The target is a transcription elongation factor GreA/GreB C-terminal domain-containing protein from Spongiibacter.

Target sequence: MSSRETTQTIKRNIADKRESLFPAQRLSGLLSDTPIFSQPAELLAILCRLEQASVGDNRVQLGDHVLLECGEFSELLCVKLVLPKDVTLRHYHLSVFSPLGRAVYQQPLGAELSIKMARRSVTFRLLHFYR

Starting minibinder: MVKEKIKKILEKHTTNIIIYVGGHIGAIEALIEDVEKLKKKGINLSEKELNRYLKLIVYSFHFIKAIIDHEVEMFEEEVKEVLESQ

Folding the sequences together gives this model.
Amino acid sequence: MSSRETTQTIKRNIADKRESLFPAQRLSGLLSDTPIFSQPAELLAILCRLEQASVGDNRVQLGDHVLLECGEFSELLCVKLVLPKDVTLRHYHLSVFSPLGRAVYQQPLGAELSIKMARRSVTFRLLHFYR
Amino acid sequence: MVKEKIKKILEKHTTNIIIYVGGHIGAIEALIEDVEKLKKKGINLSEKELNRYLKLIVYSFHFIKAIIDHEVEMFEEEVKEVLESQ
Repeated sequence: MSSRETTQTIKRNIADKRESLFPAQRLSGLLSDTPIFSQPAELLAILCRLEQASVGDNRVQLGDHVLLECGEFSELLCVKLVLPKDVTLRHYHLSVFSPLGRAVYQQPLGAELSIKMARRSVTFRLLHFYR
Repeated sequence: MVKEKIKKILEKHTTNIIIYVGGHIGAIEALIEDVEKLKKKGINLSEKELNRYLKLIVYSFHFIKAIIDHEVEMFEEEVKEVLESQ
């Protein structure tokens, strides 16, 4: 019927499967790549993208809830993209400046994302996002 | 062995704080250093450009706060679990 009804169904399914979702400790590991944040040019580029944000509905925006599938574990991860001041990892509120946050920002549905960790890459597939 | 379990929990969370906070302090230092390098090259940054550097520094402070809050919450929960298992 409407995208709102589909979104509510997805939210319910995620809630029902919360116990099998991507663990918060693993999400903290995505933040542990802090040396990646030491590059001023990369941080400035992200900030510029945020300043130029479009109002289109077909790409991930700040404040969106984003549903991802981790390719290595076939696990679902739902995060809300937020500014650093609003990060709460227990509630899956992830900074848009994080490696995962910056990778998913402004991506369309179906995007495949590769996130570099200290020793390996983790892949995600963007399944859905909602406001 | 409760004392040893709590010591390990403390070491885990203090180590996480040191690593993650240290990384963001490094980011702040890199941003300041970047501004200094540009000034030495005679490049004048506009107020808008300087405000971007400032905003990124403020964001790094916010992230540090969030990291500390998270590690403190996890420490409290893990210690509580150990004490309740007695």

Every structure, gain, loss and tie described here is computed rather than measured.

## Design 1: K55→R and L56→M

Problem: Is predicted binding up, down or flat after K55→R and L56→M in the binder's second helix?

Solution: Sharply down. Originally, L56 nestles among target L43, L44, L47 and F97, while K55 only grazes target L47 and E51. The variant has no reliable bound arrangement. Flexible methionine may fit that hydrophobic patch less well than leucine, but either change could be responsible. The starting design remains the incumbent, the best so far.

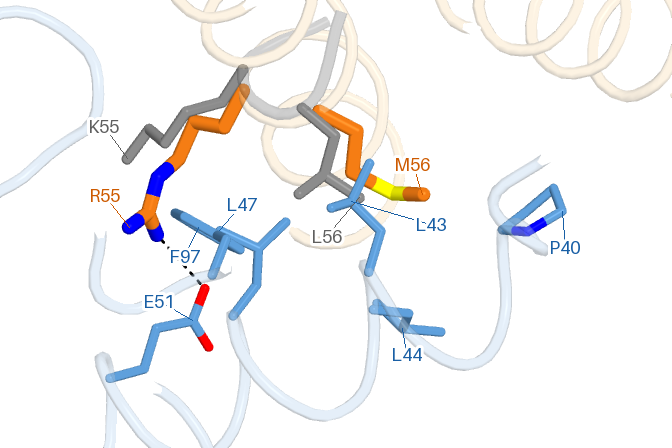
K55→R and L56→M near target L43, L44, L47, E51 and F97, with old side chains gray, new ones orange and target residues blue. The close-ups each come from a single predicted structure, whose polar contacts are dashed; the discussion ignores those that don't recur across predictions.

## Design 2: H24→Q

Problem: Is it fair to say that H24→Q, in the first helix, outperforms the incumbent in predicted binding?

Solution: Yes, it does. Histidine brushes target T34, whereas glutamine finds no lasting partner. Elsewhere, binder R52 gains contact with target C48, but these contacts don't clearly explain the improvement. Q24 carries forward.

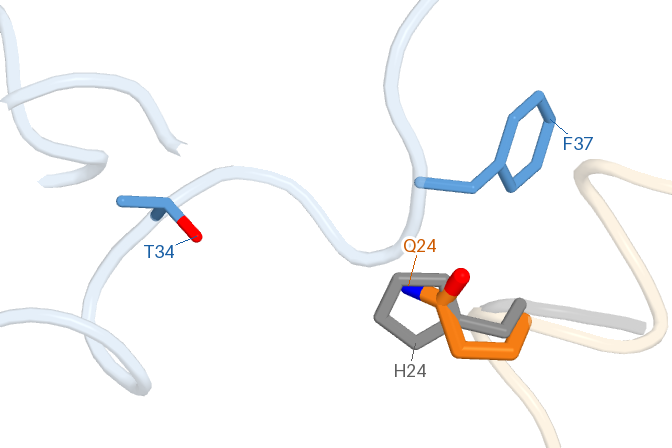
H24→Q with target T34 and F37.

## Design 3: Y59→M

Problem: Is modelled binding lost with Y59→M in the second helix?

Solution: Yes, it declines steeply. Tyrosine rests against target P84 and F97, and the methionine variant cannot be placed with confidence. Proline and phenylalanine both make good partners for an aromatic ring, so the loss of that broad, flat face probably matters. Y59 stays.

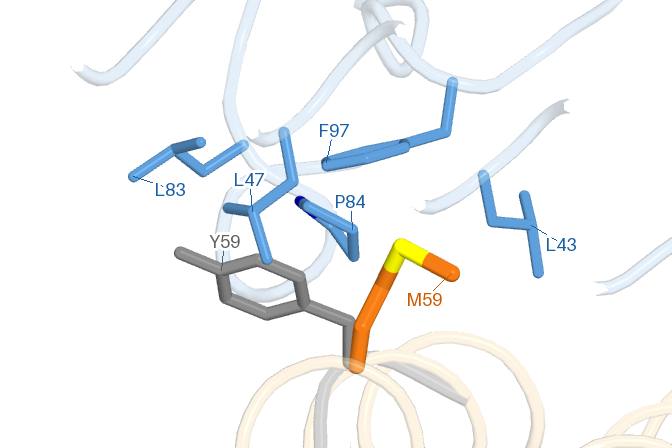
Y59→M laid onto the earlier design's pose, near target L83, P84 and F97.

## Design 4: H62→V

Problem: Would H62→V, in the second helix, help or hurt the predicted interaction?

Solution: Hurt, badly. Histidine lies against target P84 and K85, while valine yields no convincing complex. Valine is short and branches close to the backbone, so it may both fall short of this target loop and sit poorly in a helix. The change is dropped.

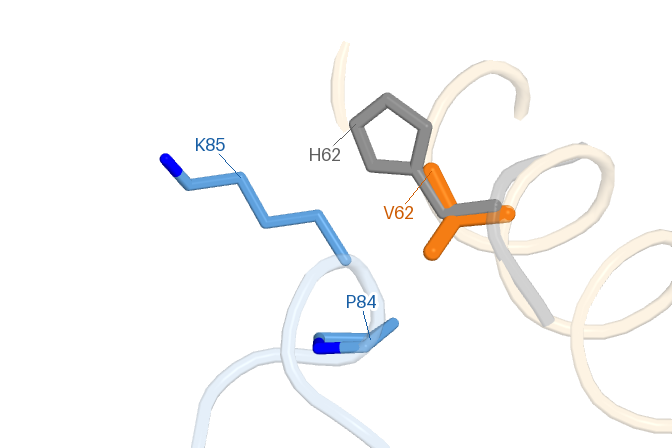
H62→V laid onto the earlier design's pose, beside target P84 and K85.

## Design 5: A27→G and E73→W

Problem: Up, down or flat: where does computed binding go with A27→G in the first helix and E73→W in the second?

Solution: Up. Position 27 has no consistent target contact before or after. Position 73 trades a salt bridge with target R90 for packing against target A24 and R90, and binder E71 gains a hydrogen bond to target S28. Tryptophan's broad ring can suit an arginine side chain, but this pairing cannot tell us which change earns the gain. Both join the incumbent.

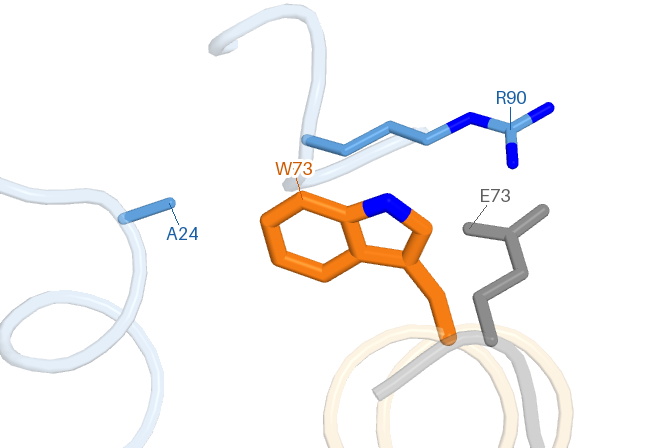
E73→W with target A24 and R90.

## Design 6: D34→E

Problem: Does the D34→E variant beat the incumbent in predicted binding?

Solution: No, it underperforms. Both acids reach from the first helix to target P40. Elsewhere, binder H70 gains a hydrogen bond to the backbone of target A24, and binder R52 stops packing against target E51. Glutamate's extra length may nudge the fit, though the contacts offer no clear cause. D34 stays.

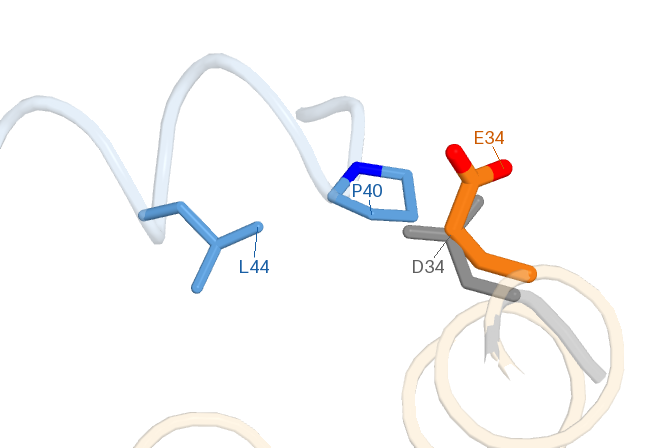
D34→E near target P40 and L44.

## Design 7: H62→E

Problem: Is predicted binding lost with H62→E?

Solution: No, it's preserved. Glutamate keeps histidine's contacts with target P84 and K85 and adds a hydrogen bond to the K85 backbone, while binder R52 loses its packing against target E51. Set beside valine, this suggests that position 62 needs reach or polarity more than a ring. With no clear gain, the incumbent keeps H62.

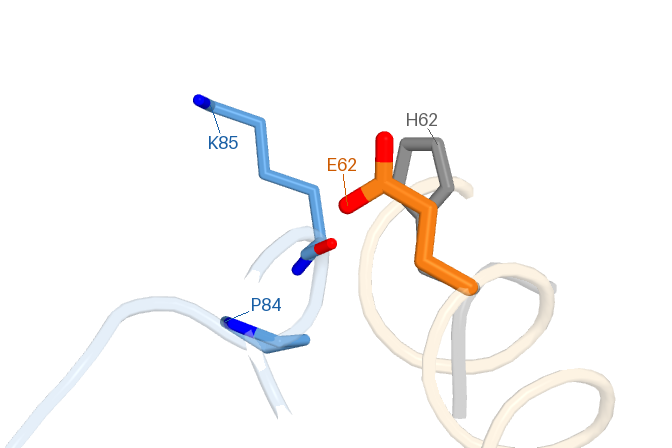
H62→E beside target P84 and K85.

## Design 8: Y59→V

Problem: Would Y59→V help or hurt modelled binding?

Solution: Hurt, by a wide margin. With the ring that meets target P84 and F97 gone, no dependable binding position emerges. Methionine and valine are both hydrophobic, so greasiness alone seems insufficient here, and tyrosine's size and shape probably count. Y59 is retained.

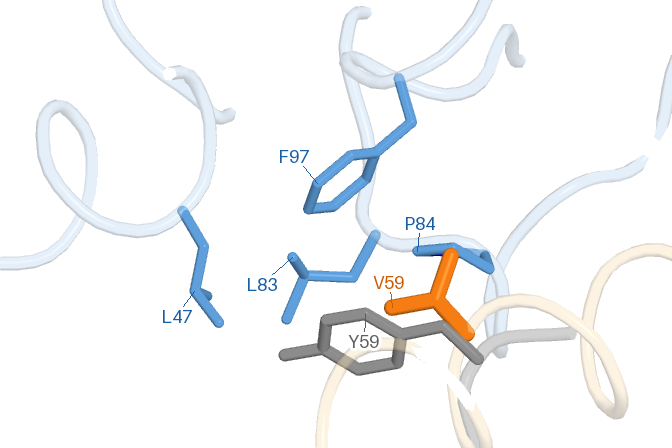
Y59→V laid onto the earlier design's pose, near target L47, P84 and F97.

## Design 9: K55→Y and L56→Y

Problem: Is expected binding up, down or flat after K55→Y and L56→Y?

Solution: Far down. In the incumbent, K55 leans on target L47, and L56 fits against target L43, L44, L47 and F97. The variant's placement is too uncertain to read contacts from. Bulky rings may crowd a patch that suits leucine's shape, but as in design 1, the two positions change together and neither can take the blame alone. Both changes are dropped.

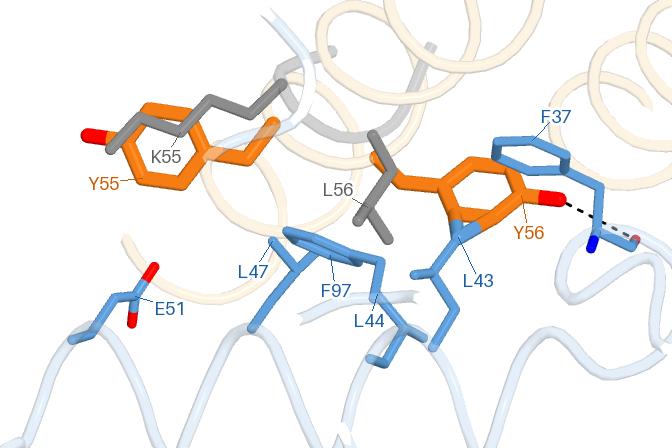
K55→Y and L56→Y near target L43, L44, L47, E51 and F97.

## Design 10: G23→E

Problem: Can we say that G23→E, in the first helix, improves on the incumbent's predicted binding?

Solution: No, the two are on par. Glycine skims target F37, whereas glutamate reaches target T34. That loop apparently has room for a larger neighbor without rewarding the added contact. G23 stays.

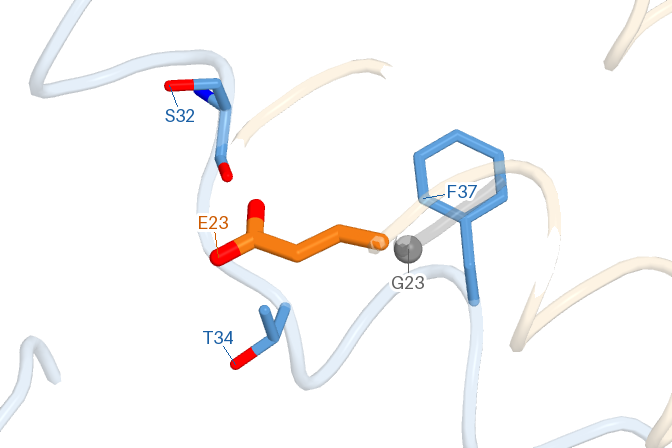
G23→E with target S32, T34 and F37.

## Design 11: F63→H

Problem: Is computed binding lost with F63→H in the second helix?

Solution: No, it rises greatly. Although well packed in the starting design, F63 only grazes target S95 in the incumbent. Histidine settles against target L31, P84, S95 and F97 and hydrogen bonds to S95. A smaller ring with polar nitrogens plausibly suits this hydrophobic site with a serine hydroxyl in it.

Elsewhere, binder Q24 and H70 gain hydrogen bonds to the backbones of target L31 and A24, respectively. Binder I67 now meets target L31, while binder R52 loses its packing against target E51. H63 carries forward.

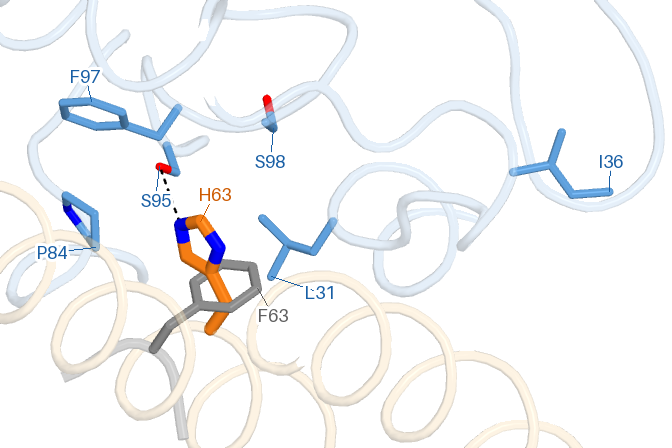
F63→H among target L31, P84, S95 and F97.

## Design 12: E78→S

Problem: Would E78→S, late in the second helix, help or hurt the predicted interaction?

Solution: Neither, really. Glutamate makes only glancing contact with target Q25, and serine has no regular partner. The position seems too peripheral for this loss of length and charge to matter. The incumbent keeps E78.

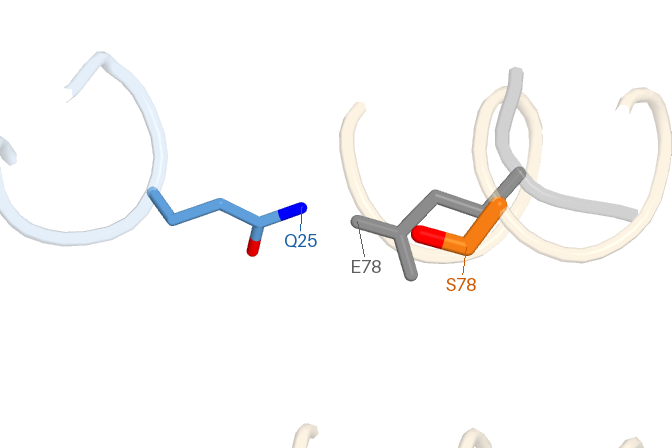
E78→S near target Q25.

## Design 13: G23→E and G26→F

Problem: Does combining G23→E and G26→F in the first helix outperform the incumbent in modelled binding?

Solution: No, performance is about level. G23 lightly touches target S32 and D33, and G26 does the same with target P35 and S38. Their replacements make firmer contact, E23 with target S32 and F26 with target I36. Again, more side chain along this loop brings no evident benefit, and both glycines remain.

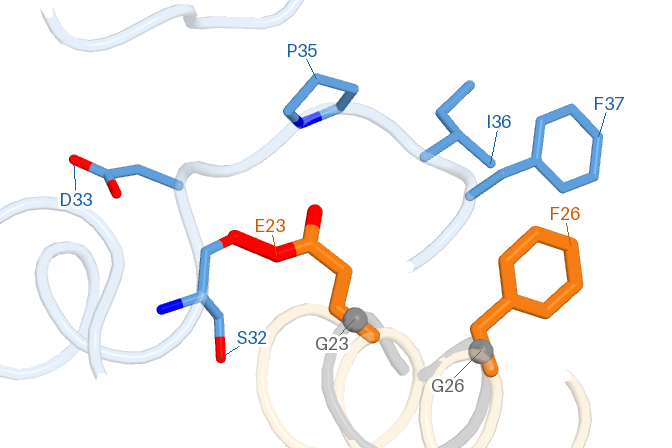
G23→E and G26→F alongside target S32, D33, P35, I36 and F37.

## Design 14: A66→Q and I67→A

Problem: Up, down or flat: what is predicted for binding after A66→Q and I67→A in the second helix?

Solution: Down. Q66 keeps alanine's contact with target V87 and adds a hydrogen bond to the backbone of target K85, but A67 loses isoleucine's hold on target L31. Binder Y20 also loses target S28 and G29, and binder Q24 loses its hydrogen bond to target L31. New contacts from binder A30 to target F37 and binder H70 to target S28 don't make up the difference.

Lost hydrophobic packing around target L31 is a plausible cause, although neither change is tested alone. Both are dropped.

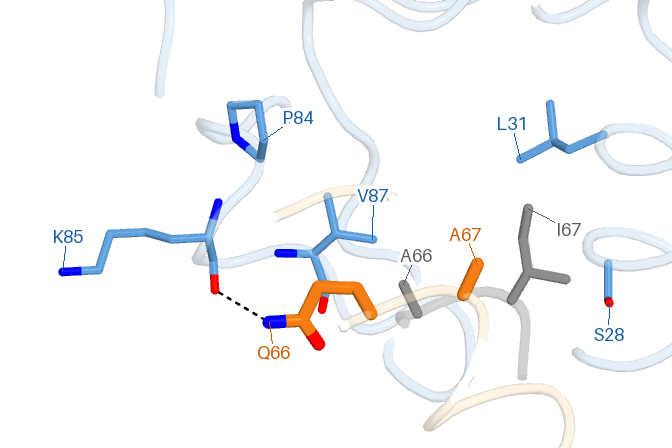
A66→Q and I67→A near target S28, L31, K85 and V87.

## Design 15: W73→E

Problem: Is predicted binding lost when W73→E restores the original residue?

Solution: No, it holds. Tryptophan lies against target R90, which glutamate scarcely reaches, but binder E77 forms a salt bridge with that arginine and may compensate. Tryptophan therefore looks dispensable in this background, though that doesn't prove A27→G drove the earlier gain. W73 stays.

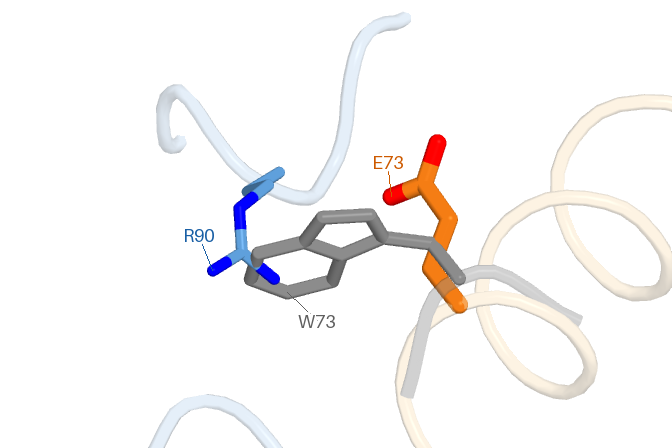
W73→E beside target R90.

## Design 16: Q24→I

Problem: Would Q24→I help or hurt computed binding?

Solution: Neither, really. Isoleucine cannot make glutamine's hydrogen bond to the backbone of target L31. It rests against target S32 instead, while binder I67 gains contact with target S28. Packing may offset the lost bond, or the bond may contribute little. Q24 stays.

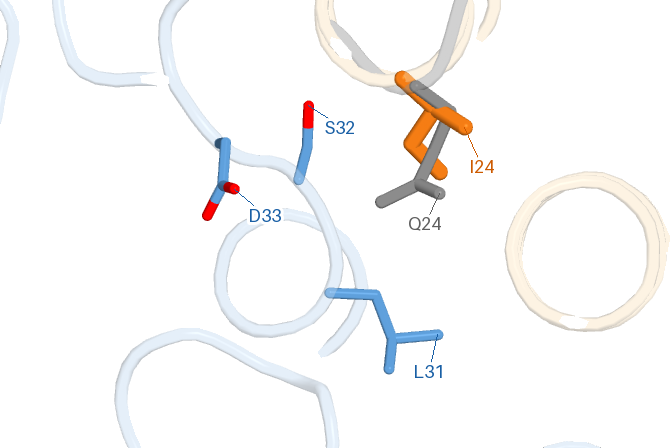
Q24→I with target L31, S32 and D33.

## What this target wants

The best overall is design 11, which carries H24→Q, A27→G, F63→H and E73→W and is predicted to bind far better than the start.

Final sequence: MVKEKIKKILEKHTTNIIIYVGGQIGGIEALIEDVEKLKKKGINLSEKELNRYLKLIVYSFHHIKAIIDHEVWMFEEEVKEVLESQ

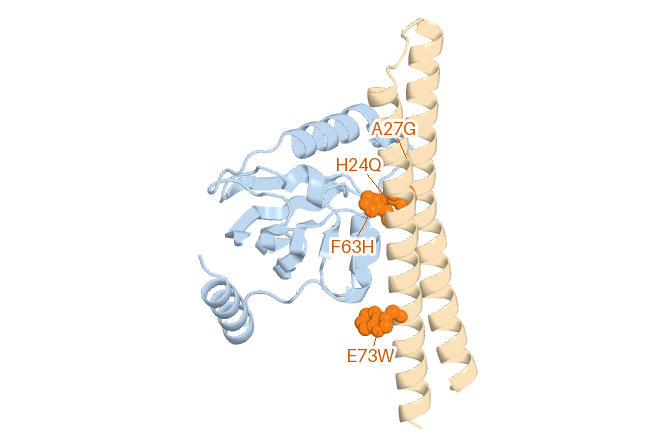
The whole final complex, with the target pale blue, the binder pale orange and side chains that differ from the start as orange spheres.

The predictions favor an interface carried by the binder's second helix. They prefer leucine at 56 against target L43, L44, L47 and F97, tyrosine at 59 against target P84 and F97, and histidine at 63, where one ring can both pack and hydrogen bond to target S95. Position 62 accepts histidine or glutamate, polar side chains that reach target P84 and K85. On the first helix, aspartate is preferred to glutamate at 34, and glutamine to histidine at 24, where isoleucine later does about as well.

The edges appear more forgiving. Target R90 can be met by tryptophan packing or a salt bridge, while larger residues at binder 23 and 26, or serine at 78, make little difference. The predictions argue against methionine or valine at 59, valine at 62, and the paired replacements tried for K55 and L56 or for A66 and I67. Above all, they favor a close fit at the center, since an extra contact or hydrogen bond does not by itself make a better design.